# Reading a Nanobody Interface, One Mutant at a Time

The target is an AbrB/MazE/SpoVT family DNA-binding domain-containing protein from Acetobacteraceae, and the sequence shown may be one domain of it. The binder is a nanobody, numbered sequentially along its chain. Every structure and every change in binding described here comes from a computational model judging predicted interfaces, not from an experiment.

Target: MAHNYAKPLTEQVRIERVLSRIPQDWGIRVERVPSQGWKAYLHPPEYDEQEGMFFETLAEALEDIWRKMRR

Starting nanobody: EVQLVESGGGLVQPGGSLRLSCAASGRITRNGMLGWYRQAPGKGRELVAGISVISGRAGYADSVKGRFTISRDNAKNTLYLQMNSLRPEDTAVYYCAFFDLDAPYANSDRADYWGQGTLVTVSS

In the starting pose, the nanobody faces two target helices, one carrying Arg14, Arg17 and Arg21, the other Glu60, Glu63, Asp64 and Arg67. In CDR1, Asn31 touches the target's Leu9, and Met33 lies against Phe55, Glu63 and Asp64. CDR2 meets an acidic patch: Arg57 forms salt bridges with Glu11, Glu56 and Glu60, although it also sits near the like-charged Arg14. CDR3 reaches the basic side, where Asp102 pairs with Arg17 and Arg21. From the framework, Tyr37 hydrogen-bonds to Arg67 and Leu47 rests against Met53 and Arg67.

This design is the first incumbent. Each mutant is built on the incumbent of the moment and replaces it only if predicted to bind better.

## 1. Ala58→Gly / Gly59→Ala / Phe99→Leu / Tyr105→Phe

In CDR2, Ala58 and Gly59 only graze the target's Phe54 and Phe55, and Gly59 also grazes Met53. In CDR3, Phe99 lies against the target's Arg67, while Tyr105 has no lasting contact.

In this variant, the predicted bond with the target is far weaker than in the incumbent, which stays. The model finds no reliable pose, so the new contacts are unknown. Leu99 lacks the aromatic ring that faced Arg67, which may contribute, but four mutations came together.

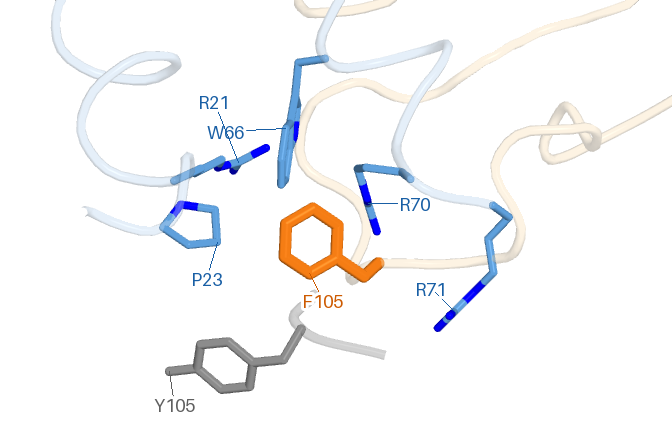
Close-up of Tyr105→Phe laid onto the earlier design's pose, with target residues Arg21, Pro23, Trp66, Arg70 and Arg71; the old side chain is gray, the new one orange and the target's residues blue. Dashes in these pictures mark polar contacts in a single prediction; a bond that most other predictions lack is treated as absent in the text.

## 2. Arg30→Phe / Ile54→Trp / Phe99→Tyr / Asp102→Trp

Arg30 in CDR1 just brushes the target's His3. Ile54 in CDR2 nestles against Leu9 and Arg14. In CDR3, Phe99 covers Arg67 and Asp102 holds its salt bridges with Arg17 and Arg21.

It seems that this variant binds the target far less strongly than the incumbent, by the model's estimate, so the incumbent stays. The complex can no longer be placed with confidence. Trp54 is much larger than Ile and may not fit the same spot, though the other mutations could matter as much.

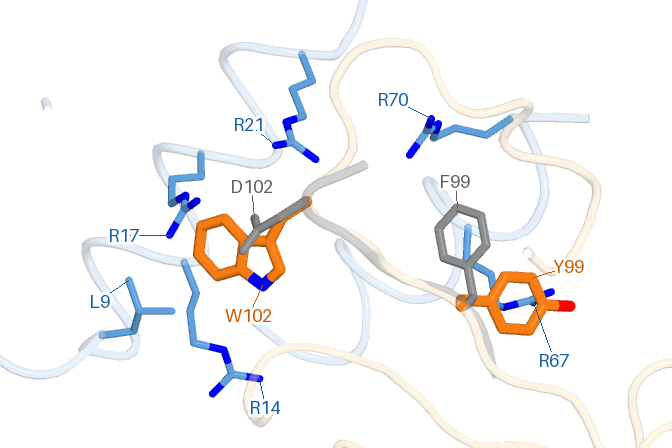
Close-up of Asp102→Trp / Phe99→Tyr laid onto the earlier design's pose, with target residues Leu9, Arg14, Arg17, Arg21, Arg67 and Arg70.

## 3. Gly50→Thr / Ser52→Arg

Both residues are in CDR2. Gly50 skims the target's Met53 and Phe55; Ser52 hydrogen-bonds to Arg14 and sits against Glu60.

The predicted affinity conferred by Gly50→Thr / Ser52→Arg trails that of the incumbent by a wide margin, and the incumbent stays. No dependable pose emerges. Arg52 would bring a positive charge towards the target's Arg14, a plausible source of repulsion, but Thr50 may share the blame.

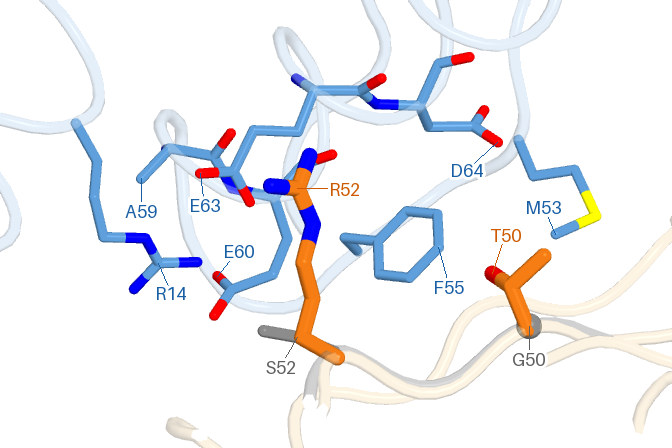
Close-up of Ser52→Arg / Gly50→Thr laid onto the earlier design's pose, with target residues Arg14, Met53, Phe55, Ala59, Glu60, Glu63 and Asp64.

## 4. Ser55→Thr / Asp102→Ser

Ser55 in CDR2 hydrogen-bonds to the target's Glu60. Asp102 in CDR3 forms salt bridges with Arg17 and Arg21.

In this variant, the modelled bond with the target is far weaker than in the incumbent, which stays. The model cannot settle on a pose. Thr keeps the hydroxyl of Ser, whereas Ser102 gives up the negative charge facing two arginines; that loss may matter in this background, but the pair does not isolate it.

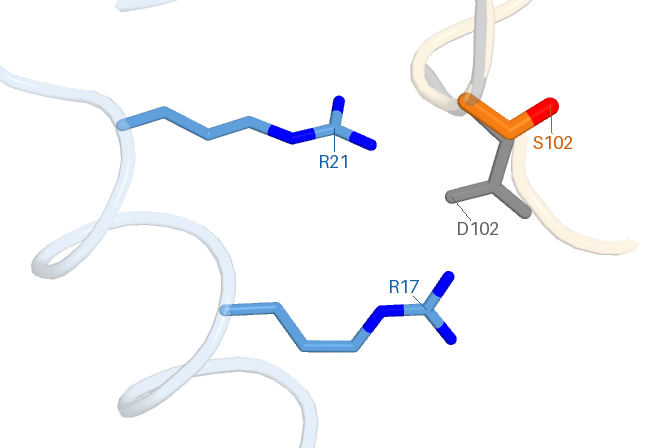
Close-up of Asp102→Ser laid onto the earlier design's pose, with target residues Arg17 and Arg21.

## 5. Ile54→Leu / Pro104→Glu

Ile54 contacts the target's Leu9 and Arg14 from CDR2. Pro104, in CDR3, has no steady partner.

It seems that this variant binds the target far less strongly than the incumbent, as predicted, and the incumbent stays. The interface is again left undefined. Ile and Leu are similar in size and greasiness, and Pro104 had no contact to lose, so the contacts do not explain the drop.

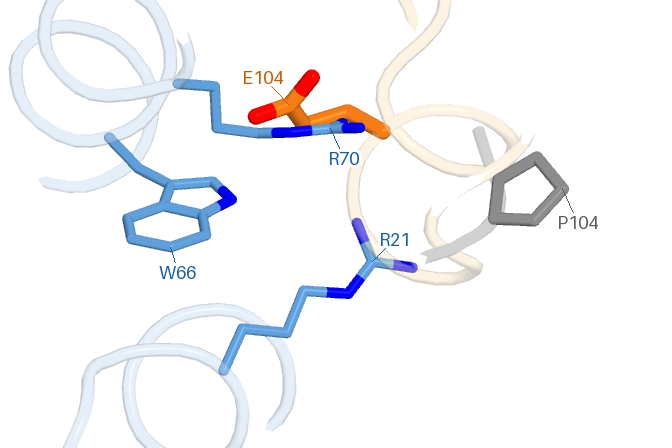
Close-up of Pro104→Glu laid onto the earlier design's pose, with target residues Arg21, Trp66 and Arg70.

## 6. Arg57→Tyr / Leu101→Ile

Arg57 is the CDR2 residue bridging Glu11, Glu56 and Glu60 of the target, close to Arg14. Leu101 in CDR3 touches Glu63, and its backbone hydrogen-bonds to Arg21.

The computed affinity conferred by Arg57→Tyr / Leu101→Ile trails that of the incumbent by a large margin, so nothing is carried forward. No trustworthy pose remains. Tyr57 offers a bulky neutral ring to an acidic patch, which may suit it poorly, though Ile101 cannot be ruled out as the cause.

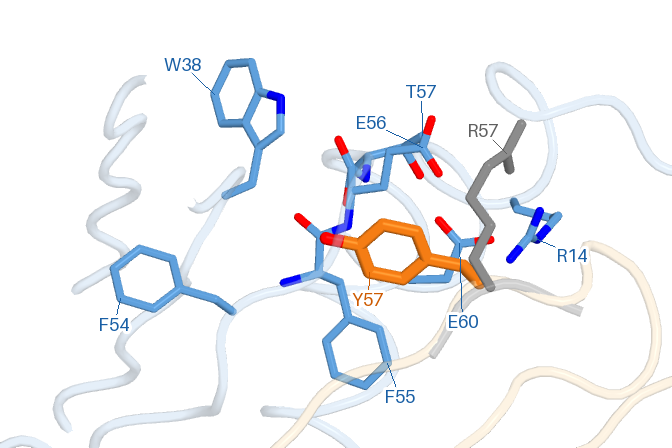
Close-up of Arg57→Tyr laid onto the earlier design's pose, with target residues Arg14, Trp38, Phe54, Phe55, Glu56, Thr57 and Glu60.

## 7. Asn107→Ser / Ala111→Ser

Both residues are in CDR3. Asn107 makes no lasting contact, and Ala111 lightly touches the target's Arg70.

In this variant, the predicted bond with the target is far weaker than in the incumbent, which stays. The model offers no firm placement. Both changes are small and neither removes a strong contact, so the result is unexplained.

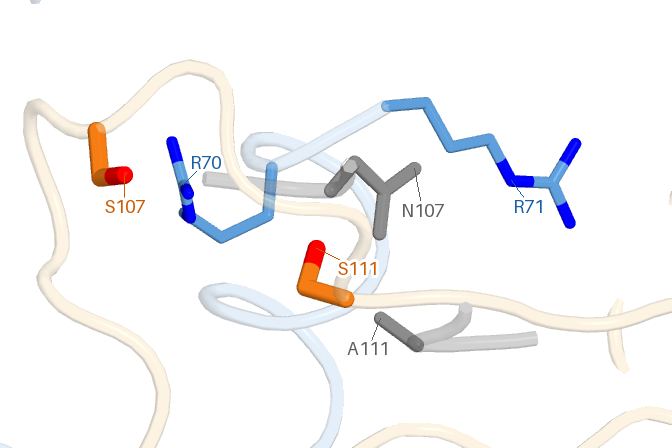
Close-up of Ala111→Ser / Asn107→Ser, with target residues Arg70 and Arg71.

## 8. Ile54→Leu / Asp102→Ser

These two mutations have each appeared before with other partners. Ile54 sits against the target's Leu9 and Arg14, and Asp102 pairs with Arg17 and Arg21.

It seems that this variant binds the target far less strongly than the incumbent, according to the model, and the incumbent stays. Its pose is too uncertain to read. Losing the charge at 102 is again a possible cost, but neither mutation has been tested alone.

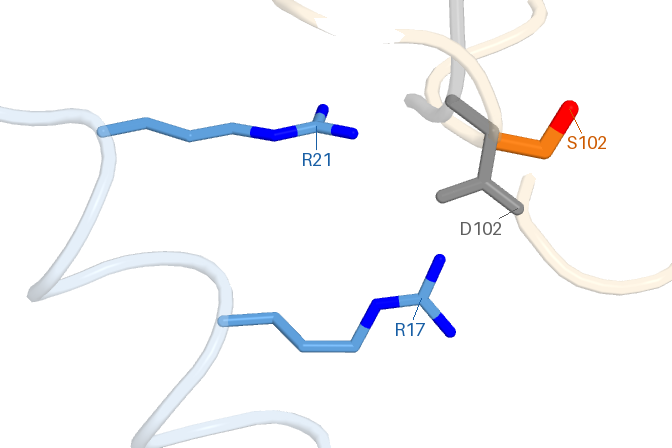
Close-up of Asp102→Ser laid onto the earlier design's pose, with target residues Arg17 and Arg21.

## 9. Ser52→Pro / Asp100→Gly

Ser52 in CDR2 hydrogen-bonds to the target's Arg14 and rests on Glu60. Asp100 in CDR3 comes only loosely near Arg70.

The predicted affinity conferred by Ser52→Pro / Asp100→Gly trails that of the incumbent by far, and the incumbent stays. The new contacts cannot be trusted. The side chain of Pro52 cannot hydrogen-bond to Arg14 as Ser does, which may contribute alongside the change at 100.

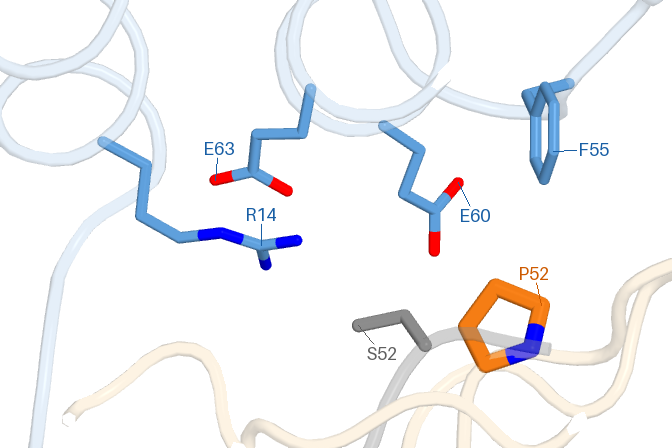
Close-up of Ser52→Pro, with target residues Arg14, Phe55, Glu60 and Glu63.

## 10. Arg30→Leu / Gly50→Val / Gly59→Phe / Ala111→Trp

All four residues touch the target only lightly: Arg30 at His3, Gly50 at Met53 and Phe55, Gly59 at Met53, Phe54 and Phe55, and Ala111 at Arg70.

In this variant, the expected bond with the target is far weaker than in the incumbent, which stays. No clear pose survives. Three small residues become larger ones, so crowding is a reasonable suspicion, without showing which position suffers most.

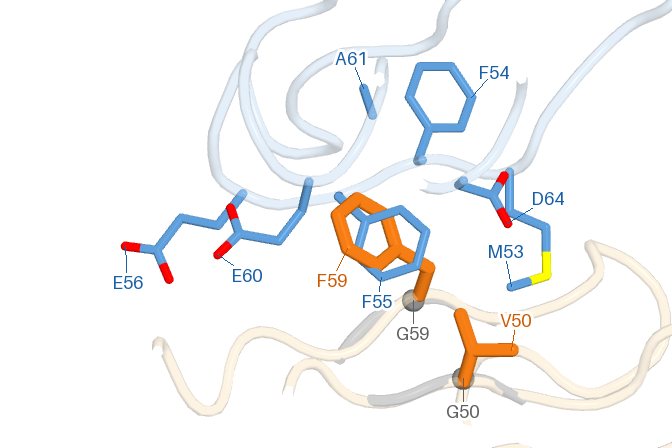
Close-up of Gly59→Phe / Gly50→Val laid onto the earlier design's pose, with target residues Met53, Phe54, Phe55, Glu56, Glu60, Ala61 and Asp64.

## 11. Arg30→Ile / Ile54→Val

Arg30 in CDR1 barely reaches the target's His3, while Ile54 in CDR2 touches Leu9 and Arg14.

It seems that this variant binds the target about as strongly as the incumbent, in the model's prediction; with no gain, the incumbent stays. Here the pose is readable: Ile30 and Val54 both rest against the target's Pro8. This new nonpolar contact may offset what Val54 gives up at Leu9 and Arg14.

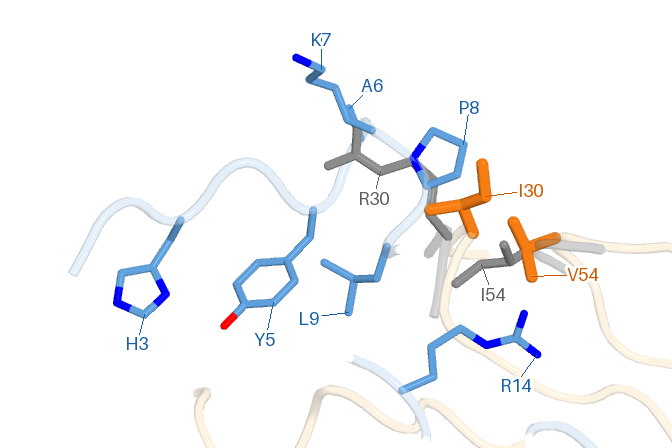
Close-up of Arg30→Ile / Ile54→Val, with target residues His3, Tyr5, Ala6, Lys7, Pro8, Leu9 and Arg14.

## 12. Arg57→Leu / Gly59→Ser

Arg57 holds its salt bridges to the target's Glu11, Glu56 and Glu60. Its CDR2 neighbor Gly59 grazes Met53, Phe54 and Phe55.

The modelled affinity conferred by Arg57→Leu / Gly59→Ser trails that of the incumbent by a wide gap, so the incumbent stays. The binding mode is lost from view. Leu57 is nonpolar and can neither pair with nor hydrogen-bond to the glutamates, a likely but unisolated cost.

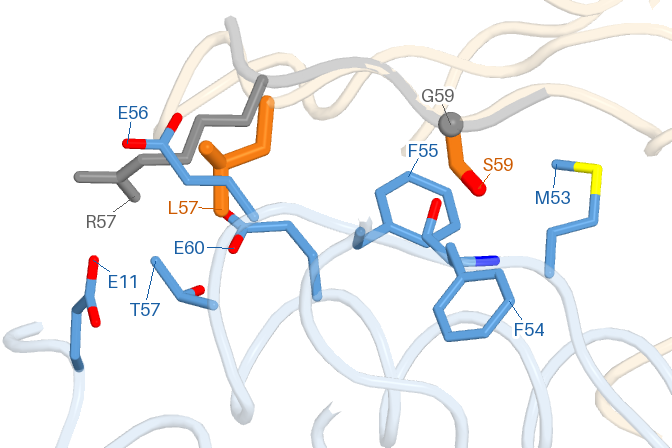
Close-up of Arg57→Leu / Gly59→Ser laid onto the earlier design's pose, with target residues Glu11, Met53, Phe54, Phe55, Glu56, Thr57 and Glu60.

## 13. Gly50→Leu / Ser55→Gly / Phe99→Leu / Ala103→Phe

In CDR2, Gly50 skims the target's Met53 and Phe55, and Ser55 hydrogen-bonds to Glu60. In CDR3, Phe99 lies over Arg67 and Ala103 lightly meets Arg70.

In this variant, the predicted bond with the target is far weaker than in the incumbent, which stays. The model gives no usable pose. Gly55 has no side chain to hydrogen-bond to Glu60, one plausible loss among four changes.

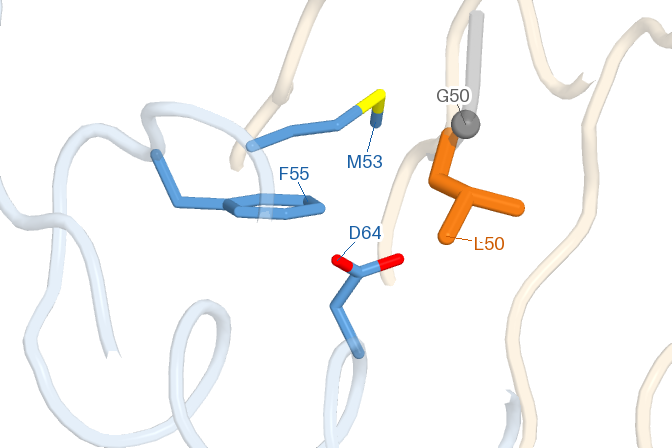
Close-up of Gly50→Leu, with target residues Met53, Phe55 and Asp64.

## 14. Ser52→Tyr / Asp102→Trp / Pro104→Asp / Asn107→Asp

Ser52 contacts the target's Arg14 and Glu60, and Asp102 pairs with Arg17 and Arg21. Pro104 and Asn107, also in CDR3, have no steady contact.

It seems that this variant binds the target far less strongly than the incumbent, on the model's reading, and the incumbent stays. The arrangement cannot be resolved. Trp102 is bulky and uncharged, so it cannot replace the salt bridges; the other three changes leave its share unknown.

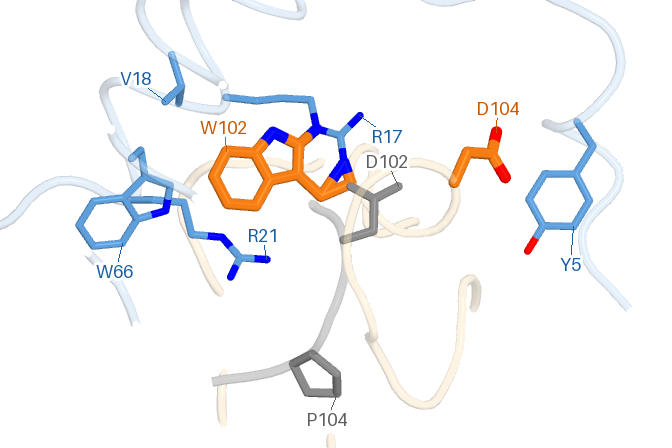
Close-up of Asp102→Trp / Pro104→Asp, with target residues Tyr5, Arg17, Val18, Arg21 and Trp66.

## 15. Ile54→Phe / Ala58→Arg / Asp102→Glu / Pro104→Val

Ile54 touches the target's Leu9 and Arg14, Ala58 grazes Phe54 and Phe55, Asp102 pairs with Arg17 and Arg21, and Pro104 has no steady contact.

The predicted affinity conferred by these four mutations trails that of the incumbent by far, and the incumbent stays. No pose can be relied on. Glu102 keeps the negative charge, so charge loss there cannot be the cause; the contacts do not say what is.

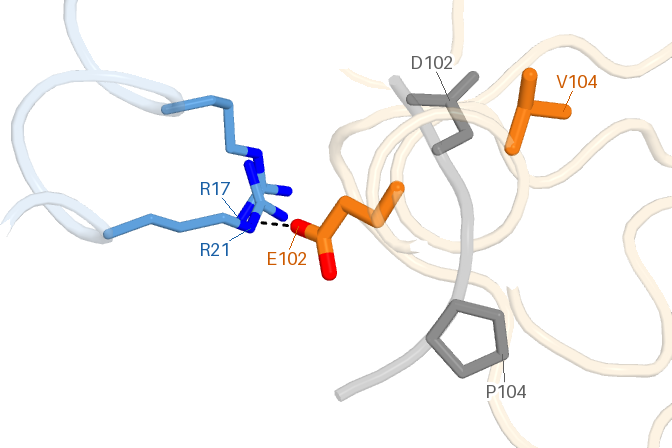
Close-up of Asp102→Glu / Pro104→Val, with target residues Arg17 and Arg21.

## 16. Arg57→Ile / Ala106→Trp

Arg57 again starts with salt bridges to the target's Glu11, Glu56 and Glu60. Ala106, in CDR3, has no steady contact.

In this variant, the computed bond with the target is far weaker than in the incumbent, which stays. The predicted complex is not well defined. Like Leu, Ile57 gives the acidic patch nothing polar, though the large Trp106 may also disturb CDR3.

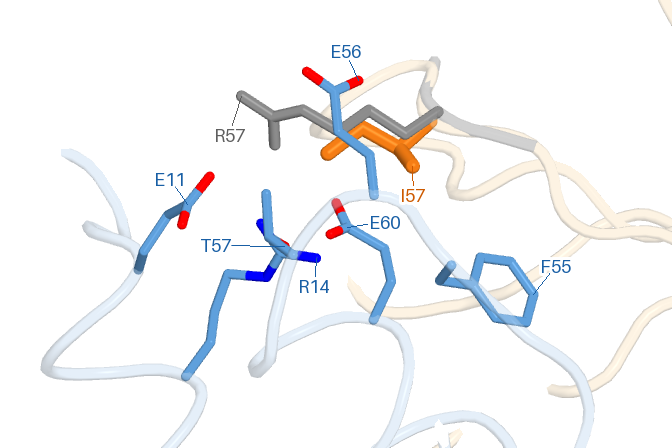
Close-up of Arg57→Ile laid onto the earlier design's pose, with target residues Glu11, Arg14, Phe55, Glu56, Thr57 and Glu60.

## 17. Asn31→Asp / Leu34→Met / Ser55→Thr / Phe99→His

Asn31 in CDR1 touches the target's Leu9, while nearby Leu34 has no steady target contact. Ser55 hydrogen-bonds to Glu60, and Phe99 lies against Arg67.

It seems that this variant binds the target far more strongly than the incumbent, as predicted, so all four mutations are carried forward in a new incumbent. Asp31 keeps Leu9 and gains a salt bridge with Arg17, despite sitting near the like-charged Glu63. Thr55 and His99 keep their predecessors' contacts, and the backbone of Ala111 now hydrogen-bonds to Arg70. The new charge pairing is a likely contributor, but no mutation is isolated.

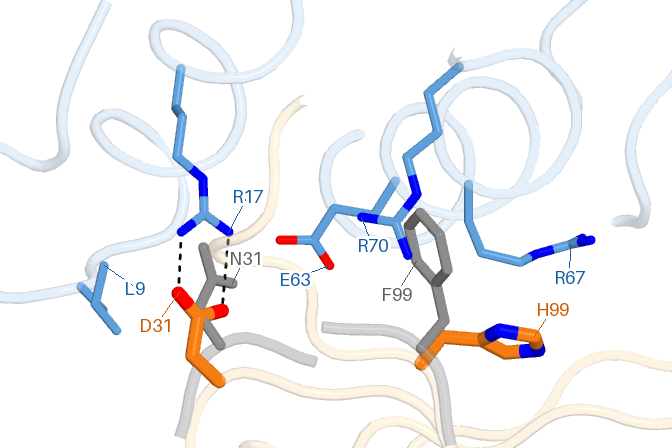
Close-up of Asn31→Asp / Phe99→His, with target residues Leu9, Arg17, Glu63, Arg67 and Arg70.

## 18. Arg57→Asn / Asp102→Ser

Arg57 still bridges the target's Glu11, Glu56 and Glu60 beside Arg14. Asp102 pairs with Arg17 and Arg21, and its backbone also hydrogen-bonds to Arg21.

The predicted affinity conferred by Arg57→Asn / Asp102→Ser plainly exceeds that of the incumbent, and both mutations are carried forward. Asn57 hydrogen-bonds to Glu56 and Glu60, and Ser102 keeps the backbone bond to Arg21. Met33 and Leu47 gain contact with Arg67, while Tyr37 loses its hydrogen bond there. Asn57 may help by staying polar without placing a positive charge near Arg14. Ser102 accompanied losses earlier, so its effect may depend on the background.

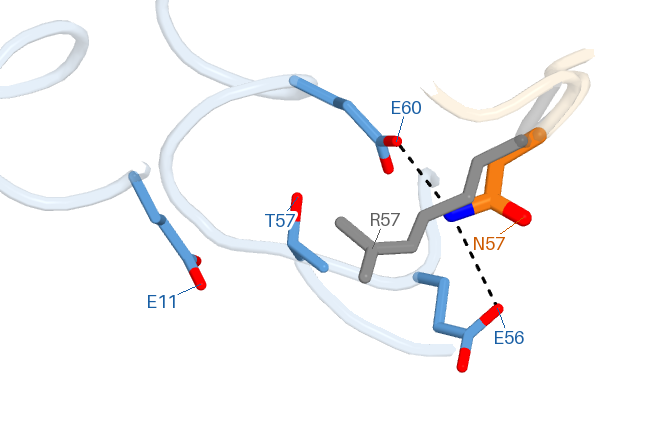
Close-up of Arg57→Asn, with target residues Glu11, Glu56, Thr57 and Glu60.

## 19. Arg30→Leu / Ser52→Leu / Asn57→His / Asp112→Gly

Arg30 now brushes the target's Tyr5, Ala6 and Pro8. Ser52 rests on Glu60, Asn57 hydrogen-bonds to Glu56 and Glu60, and Asp112, at the end of CDR3, forms a salt bridge with Arg70.

In this variant, the predicted bond with the target is weaker than in the incumbent, which stays. Leu52 and His57 keep their predecessors' contacts, but Gly112 has none. His99 loses its hydrogen bond to Arg67, and the backbone of Asp100 loses its own to Arg70. The missing charge at 112 is a likely part of the cost.

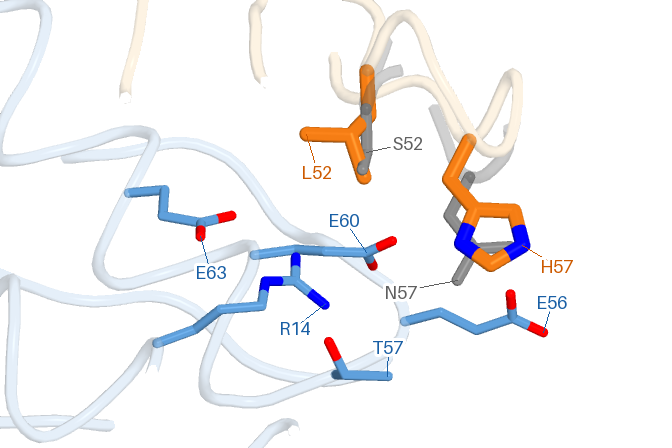
Close-up of Asn57→His / Ser52→Leu, with target residues Arg14, Glu56, Thr57, Glu60 and Glu63.

## The best design

The overall best is the mutant from section 18, predicted to bind far more strongly than the starting design. It differs by Asn31→Asp, Leu34→Met, Ser55→Thr, Arg57→Asn, Phe99→His and Asp102→Ser.

Final nanobody: EVQLVESGGGLVQPGGSLRLSCAASGRITRDGMMGWYRQAPGKGRELVAGISVITGNAGYADSVKGRFTISRDNAKNTLYLQMNSLRPEDTAVYYCAFHDLSAPYANSDRADYWGQGTLVTVSS

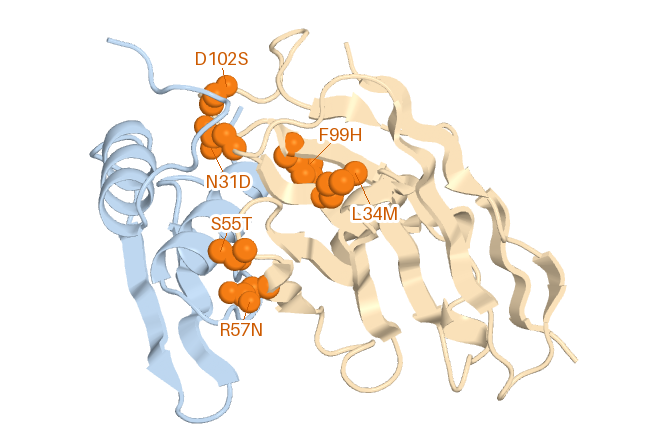
The whole final complex, with the target pale blue, the binder pale orange and the side chains that differ from the start shown as orange spheres.

## What this target wants from a binder

The predictions favor matching two kinds of surface. Towards the target's arginines, they favor acidic side chains at the edges of the interface: Asp31 facing Arg17 and Asp112 facing Arg70. Position 102 is less clear. Ser works in the best design, where its backbone still holds Arg21, yet it failed in earlier combinations, as did Trp and Glu.

Towards Glu56 and Glu60, the predictions favor small polar side chains: Thr or Ser at 55, and Asn at 57. Tyr, Leu and Ile at 57 all appeared in losing combinations.

Nonpolar contacts fill in the rest. Met33 and Leu47 cover Phe55, Met53 and Arg67, and position 54 favors Ile, with Val tolerated alongside Ile30; Leu, Phe and Trp there came only with losses. At 99, His serves well against Arg67, while Leu and Tyr appeared only in weaker mutants.

What to avoid, on this evidence, is bulk at Gly50 and Gly59, nonpolar residues at 57, and removal of Asp112. Most of these lessons come from mutations made together, so each is best treated as a hypothesis to test singly.